Mutating a minibinder against a PEP-utilising enzyme mobile domain

The target is a bacterial PEP-utilising enzyme mobile domain-containing protein.

Target sequence: MSGQREIGAGINVMEFAEPITGRTIFLDSPDQVLDFIMSDDVESSIVISRGGTTTFVAPALTAGVRGLMTLQGAPESHLGILSREYGIPCVMSVTFTEGVETSRGEIIPADGTLVTLDIATTPRGRVLIDDGADNG

Starting minibinder: NEEREEEFEAMAKEFGFKNREQLKEFFIAIGAYAFYKRLEKLKERANEKEIERLLRLFLLYLAFVREEFQ

The two are predicted to dock like this:
């Protein structure tokens, strides 16, 4: 954690003693989900999705994604239940303070940004990046 | 619910699907593909408990998808 800064925070779904690190990818369409699932990057990626519906993002859980962040949703949702059952870190309703702007005006890390999820406690999960790293 | 139903209708229209049902079928197919790919990987390691768990979780996913599209 030394040498890192917080770029976002949200509602942590499940506690993990160790932080996890992966590269972000924003999935915003059905075709992007398909392309992602077919790629070699699944297990090293932390998926970002706008909504927390099971339909849209659960294929990534099934495929073994490193972690999941959503811009909306709550831990008691279907997606929260599934992420806990898969044992995959999930932080929901994340507000980011740095990054790029989506077409809907949301701020998120640019695709490929290496982030660390600090998820040792609930309800708050933190999103960290190395000091000096550029996420947008 | 009505808000979720509207979201799926808008997504179907935006991305060129005929309707919500076709969108649902597309995501079920993606989920099935992800499940099959993961299953093949796990079967090579011969861990039957993990395979059973993955199957149960996939069935739970399908149930949630059906609920979300109602």
């Amino acid at each position: 954690m030394s040498g890192q800064r917080e770029i976002g925070a949200g509602i942590n779904v499940m506690e993990f003693a160790e932080p996890i690190t992966g590269r972000t990818i924003f999935l915003d369409s059905p075709d992007q989900v398909l392309d992602f699932i077919m790629s070699d990057d699944v297990e090293s990626s932390i998926v970002i999705s706008r909504g927390g519906t099971t339909t849209f993002v659960a294929p990534a859980l099934t495929a073994g994604v490193r972690g999941l962040m959503t811009l909306q949703g709550a831990p008691e949702s279907h997606l929260g239940i599934l992420s806990r059952e898969y044992g995959i870190p999930c932080v929901m309703s994340v507000t980011f303070t740095e990054g790029v702007e989506t077409s809907r005006g949301e701020i998120i890390p640019a695709d490929g940004t290496l982030v660390t999820l600090d998820i040792a406690t609930t309800p708050r999960g933190r999103v960290l990046i190395d000091d000096g790293a550029d996420n947008g | 619910n009505e808000e979720r139903e509207e979201e799926f209708e808008a997504m179907a229209k935006e991305f060129g699907f005929k309707n919500r049902e076709q969108l649902k079928e597309f995501f079920i197919a993606i989920g099935a593909y992800a499940f099959y790919k993961r299953l093949e990987k796990l079967k090579e390691r011969a861990n039957e408990k993990e395979i059973e768990r993955l199957l149960r979780l996939f069935l739970l996913y399908l149930a949630f998808v059906r609920e979300e599209f109602q």

All structures here were computed rather than measured, so every effect on binding is a prediction.

The first candidate, Glu14Trp, reduced predicted target engagement relative to the starting design. The glutamate, in the binder's first helix, only grazed target Arg104, and tryptophan found no lasting partner. Losing a weak charge attraction may have mattered, but the contacts say little.

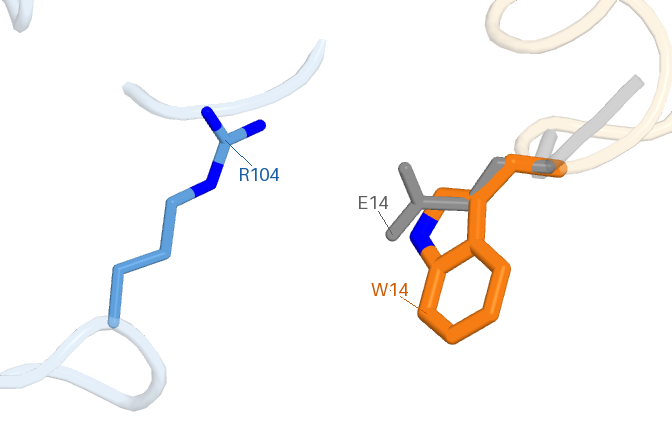
Glu14Trp near target Arg104, with the old side chain in gray, the new one in orange and target residues in blue. Here and below, any dashes link polar atoms that lie close in one sampled model; the discussion ignores those that don't recur across predictions.

For Phe15Leu/Ala34His, the call was that predicted binding went sharply down, and the complex could not be modelled reliably. Phe15 had rested against target Ser29 and Pro30, while Ala34, in the second helix, sat against target Thr62 and Ala63. A lost ring or a crowded alanine site could each explain it.

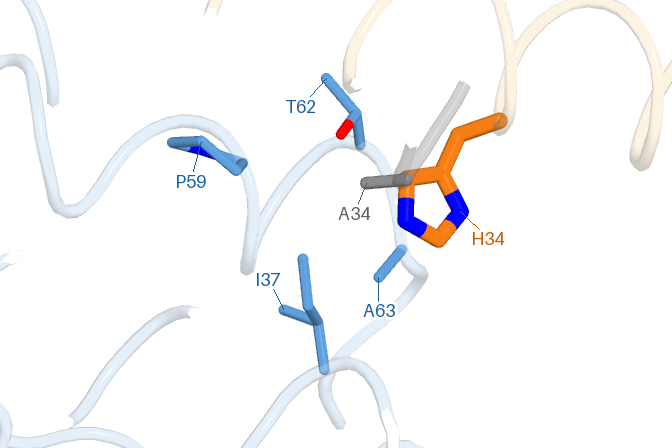
Ala34His with target Ile37, Pro59, Thr62 and Ala63.

Tyr61His made the binder stickier in the prediction and became the working design. In the third helix, tyrosine had touched target Thr54, Ala58, Pro59 and Leu82. Histidine kept Ala58 and Pro59 and formed a hydrogen bond to target Thr62, which binder Phe35 now reached too. The smaller, polar ring seemed to suit a site bordered by a threonine hydroxyl.

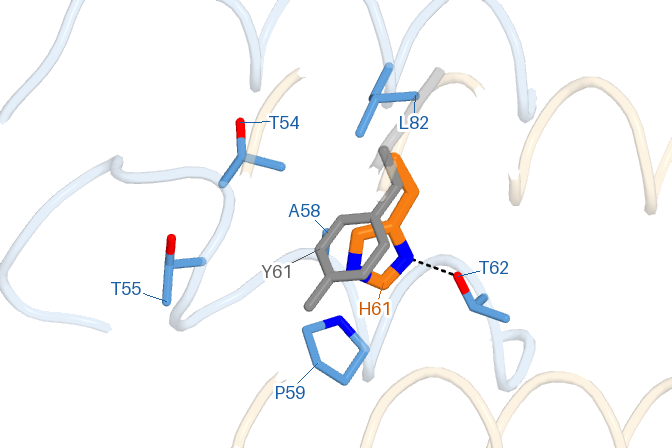
Tyr61His with target Thr54, Ala58, Pro59, Thr62 and Leu82.

For predicted binding, Leu23Tyr/Arg38Phe was very detrimental, leaving no trustworthy bound structure. Both positions lie in the second helix, where Leu23 had brushed target Pro30 and Arg38 had formed a salt bridge with target Glu43. Phenylalanine cannot pair with that charge, though the tyrosine may also have contributed.

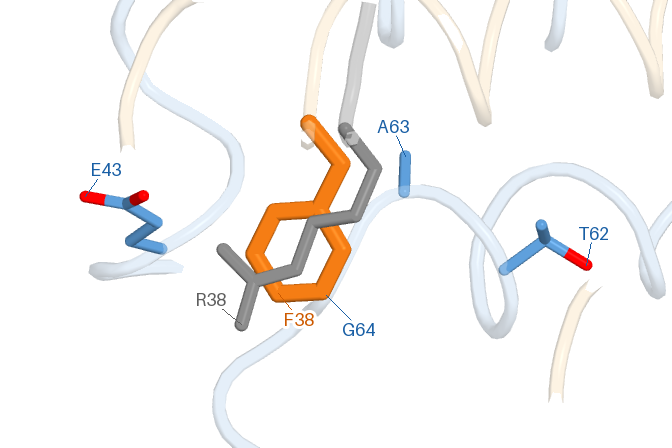
Arg38Phe with target Glu43, Thr62, Ala63 and Gly64.

When Phe35Met/His61Phe was introduced, predicted binding weakened. Methionine preserved the contact with target Thr62. Phenylalanine at 61 still lay against target Ala58 and Pro59 but could not hydrogen-bond to Thr62, and some packing elsewhere fell away. The nonpolar ring is a plausible cause, although it was not tested alone.

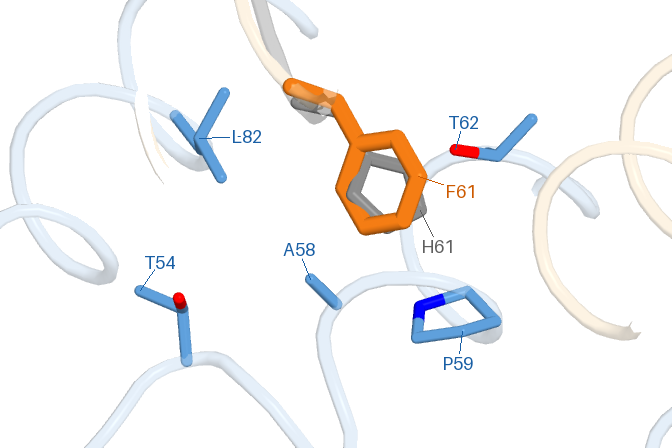
His61Phe with target Thr54, Ala58, Pro59, Thr62 and Leu82.

Ala34Val/Phe58Ile greatly reduced modelled engagement relative to the working design, and the binder's placement became uncertain. Ala34 had been nestled among target Pro59, Thr62 and Ala63, whereas Phe58 only skimmed target Thr62 and Tyr86. Even valine may be too big for the alanine's space, and both replacements branch close to the backbone, which helices tend to disfavor.

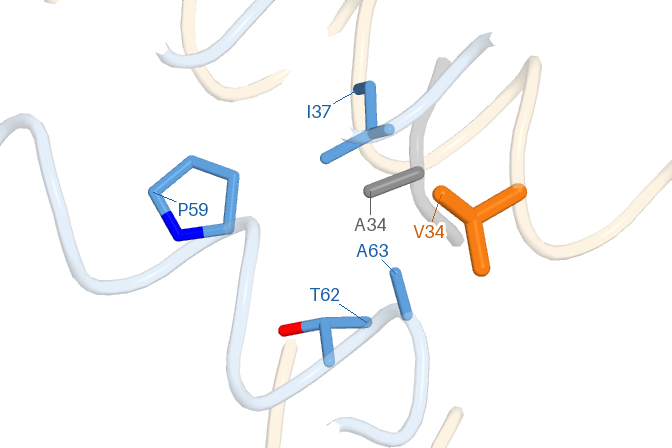
Ala34Val with target Ile37, Pro59, Thr62 and Ala63.

The call for Leu60Arg/Phe64Leu was that predicted binding went up, making it the working design. Arginine kept the old leucine's contact with target Leu82 and added packing and a salt bridge with target Glu85. Its long stem and charged tip suit a greasy residue beside an acidic one. At 64, leucine retained target Thr54 and His78 but gave up Ile81. The salt bridge is an appealing explanation, but the two mutations arrived together.

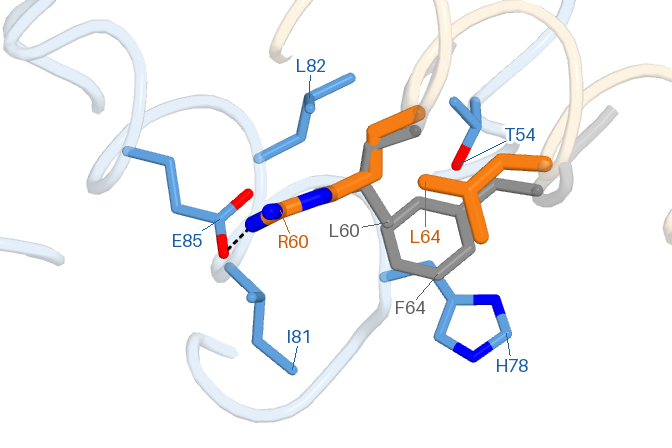
Leu60Arg and Phe64Leu with target Thr54, His78, Ile81, Leu82 and Glu85.

Phe15Val/His61Arg rendered the binder far less sticky in the prediction, with no dependable bound arrangement. Valine probably could not cover target Ser29 and Pro30 as the ring had. Arginine, meanwhile, brought a long, charged side chain to the uncharged patch of target Ala58, Pro59 and Thr62.

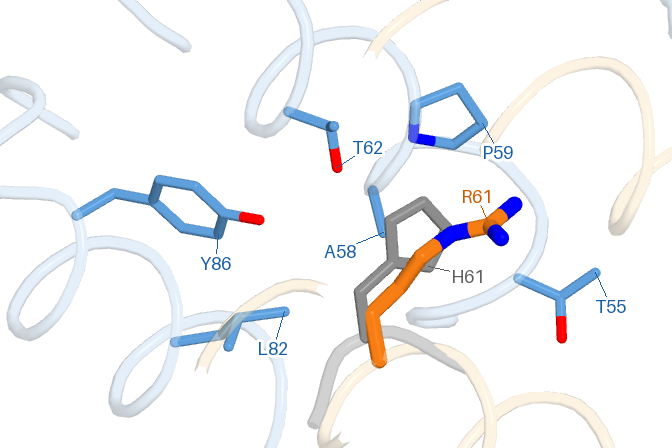
His61Arg with target Thr55, Ala58, Pro59, Thr62, Leu82 and Tyr86.

Arg38Phe on its own was highly detrimental to predicted binding, and no convincing complex emerged. The arginine had paired with target Glu43 and leaned against target Ala63. This mutation was therefore enough to do damage without Leu23Tyr, perhaps because a rigid, nonpolar ring fits poorly where a flexible, charged chain had been.

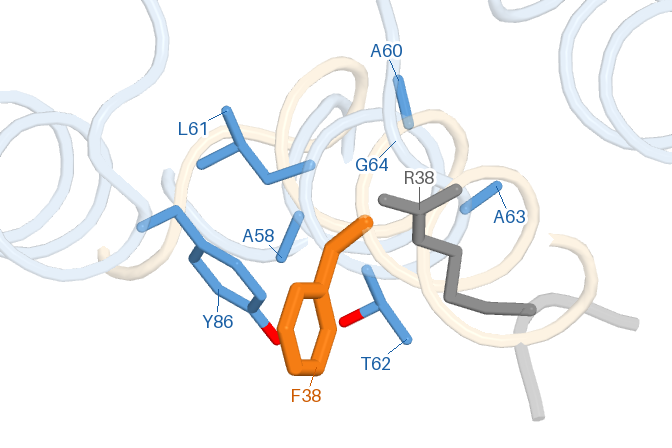
Arg38Phe laid onto the working design's pose, with target Glu43, Leu61, Thr62, Ala63 and Gly64.

With Phe15Leu/Glu68Gln introduced, predicted binding weakened greatly and the binder could not be placed with confidence. Besides shrinking the side chain over target Pro30, this altered a polar anchor. Glu68 had lain along target loop residues Thr53 and Thr54, hydrogen-bonding to the backbone and side chains of Thr54 and Thr55. Glutamine loses the charge and swaps an acceptor for a donor, but Phe15Leu could also have been responsible.

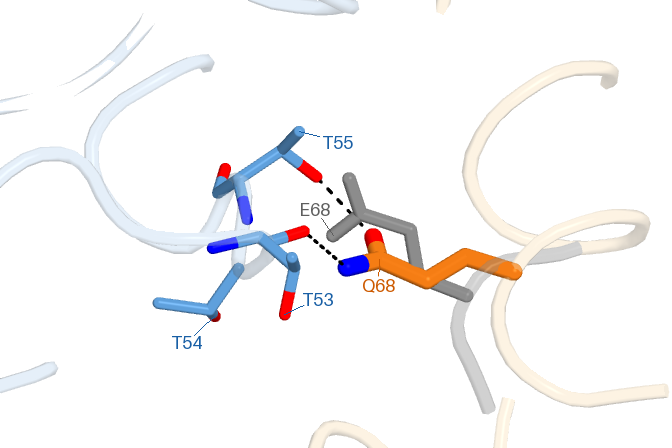
Glu68Gln with target Thr53, Thr54 and Thr55.

Leu23Phe/Leu57Glu left computed engagement far below the working design's, without a credible docked structure. Leu23 had by now settled against target Pro30, and Leu57 lay against target Glu85 and Tyr86. A glutamate beside Glu85 would be expected to repel it, while the larger ring at 23 may have been crowded.

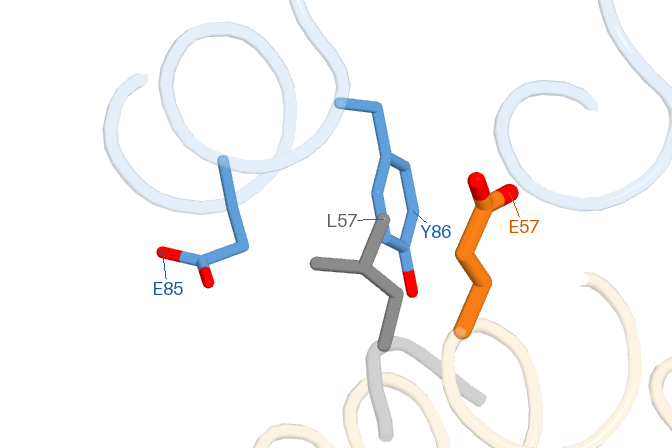
Leu57Glu with target Glu85 and Tyr86.

For Phe15Tyr/Ile30Trp, the predicted call was steeply down, and the binding geometry was unresolved. Ile30, in the second helix, had fitted among target Val33, Leu34, Ile37 and Pro59, a hydrophobic site that tryptophan probably overfilled. The effect of adding a hydroxyl at 15, near target Ser29 and Pro30, could not be separated out.

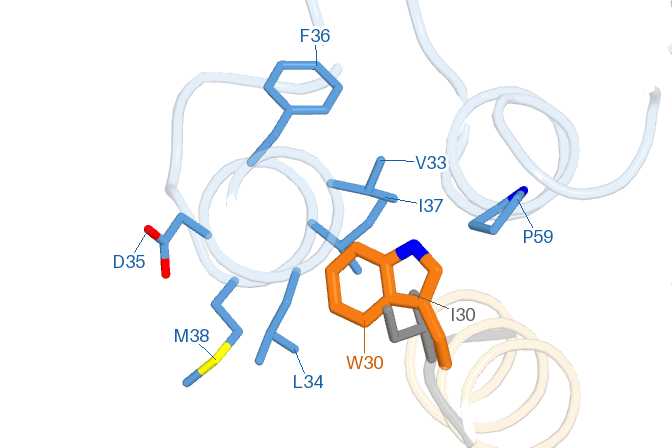
Ile30Trp laid onto the working design's pose, with target Val33, Leu34, Ile37 and Pro59.

Leu54Ser/His61Trp made the binder much less sticky in the model. Neither residue at binder position 54 held a persistent target contact, though serine may have weakened the binder's own helix. Tryptophan touched target Ala58, Pro59 and Leu82 but lacked the hydrogen bond to Thr62. Its contacts resembled the original tyrosine's, again suggesting that a big ring is unhelpful here.

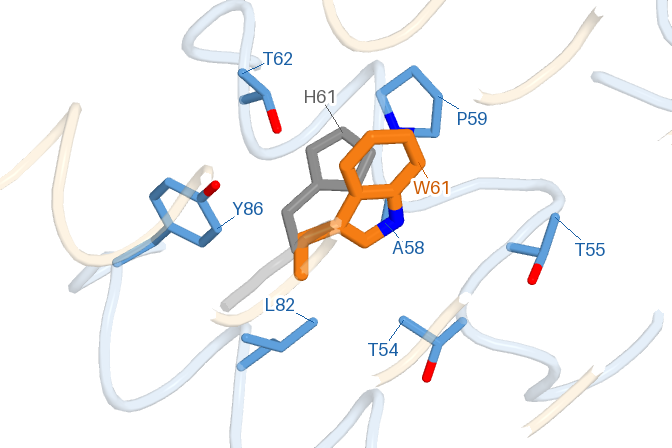
His61Trp with target Thr54, Ala58, Pro59, Thr62, Leu82 and Tyr86.

For computed binding, Phe26Arg was strongly detrimental. This second-helix phenylalanine had covered target Pro30 and Leu34. Arginine traded those contacts for a salt bridge with target Asp31, while binder Leu23 lost Pro30 and binder Ile30 lost target Val33. An exposed charge pair apparently could not repay the lost hydrophobic packing.

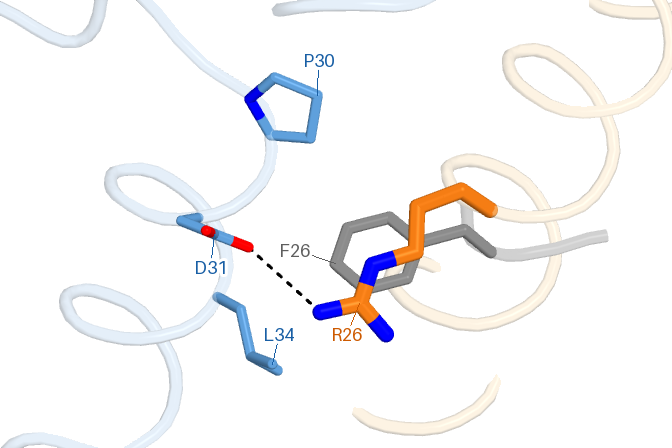
Phe26Arg with target Pro30, Asp31 and Leu34.

Once Ala34Arg/His61Asn was introduced, predicted binding fell a long way and no reliable complex was found. Both original residues had touched target Pro59 and Thr62. Asparagine can still form hydrogen bonds, whereas arginine probably had too little room in the alanine's place, though neither was tested separately.

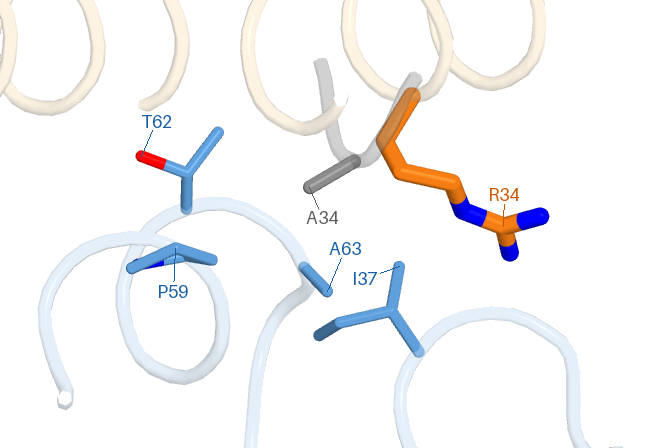
Ala34Arg laid onto the working design's pose, with target Ile37, Pro59, Thr62 and Ala63.

His61Ser/Val65Ile improved predicted engagement over the working design and was kept. Serine only lightly brushed target Ala58, Thr62 and Leu82, while isoleucine kept valine's contact with target Thr55 and extended to Ala58. Binder Leu54 now met target Tyr86, and binder Phe58 met Thr62. Shrinking one side chain while enlarging its neighbor a helical turn away may have let the helix seat better. The gain came despite losing both histidine's hydrogen bond and the salt bridge from binder Arg38 to target Glu43, so neither was indispensable.

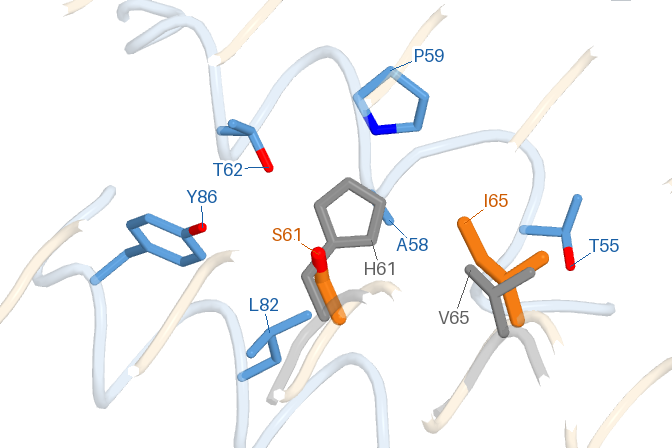
His61Ser and Val65Ile with target Thr55, Ala58, Pro59, Thr62, Leu82 and Tyr86.

That candidate was the best overall, carrying Leu60Arg/Tyr61Ser/Phe64Leu/Val65Ile. It had a confidently modelled interface and far better predicted binding than the start.

Final minibinder: NEEREEEFEAMAKEFGFKNREQLKEFFIAIGAYAFYKRLEKLKERANEKEIERLLRLFLRSLALIREEFQ

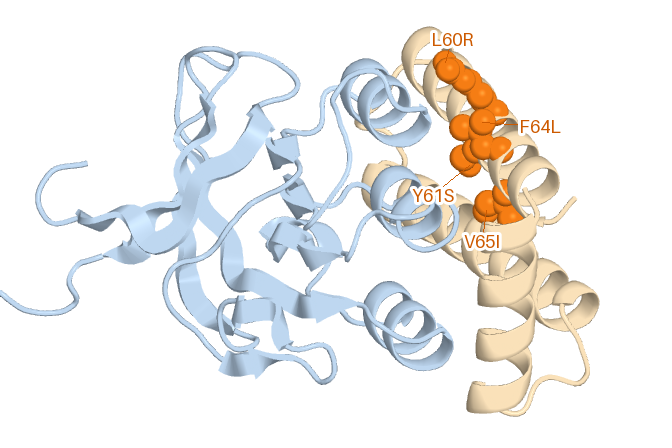
The final complex, with the target in pale blue, the binder in pale orange and side chains that differ from the start as orange spheres.

For this target, the predictions favor hydrophobic cover over its Pro30, Val33, Leu34 and Ile37, supplied mainly by binder Phe15, Phe26, Phe27 and Ile30. They also favor a tiny residue at binder position 34, against target Pro59, Thr62 and Ala63. Every candidate that changed 15 or 34 fared much worse, though always with a second mutation present.

Along the binder's third helix, the favored pattern is leucine at 57 beside target Tyr86, arginine at 60 for target Glu85, and a small polar residue at 61 alongside aliphatic ones at 64 and 65. Glutamate at 68 supplies the hydrogen bonds to target Thr54 and Thr55. The clearest things to avoid on the binder are arginine at 26 and phenylalanine at 38. With less certainty, the predictions also argue against bulk at 30 or 34, large rings at 61 and a negative charge facing target Glu85.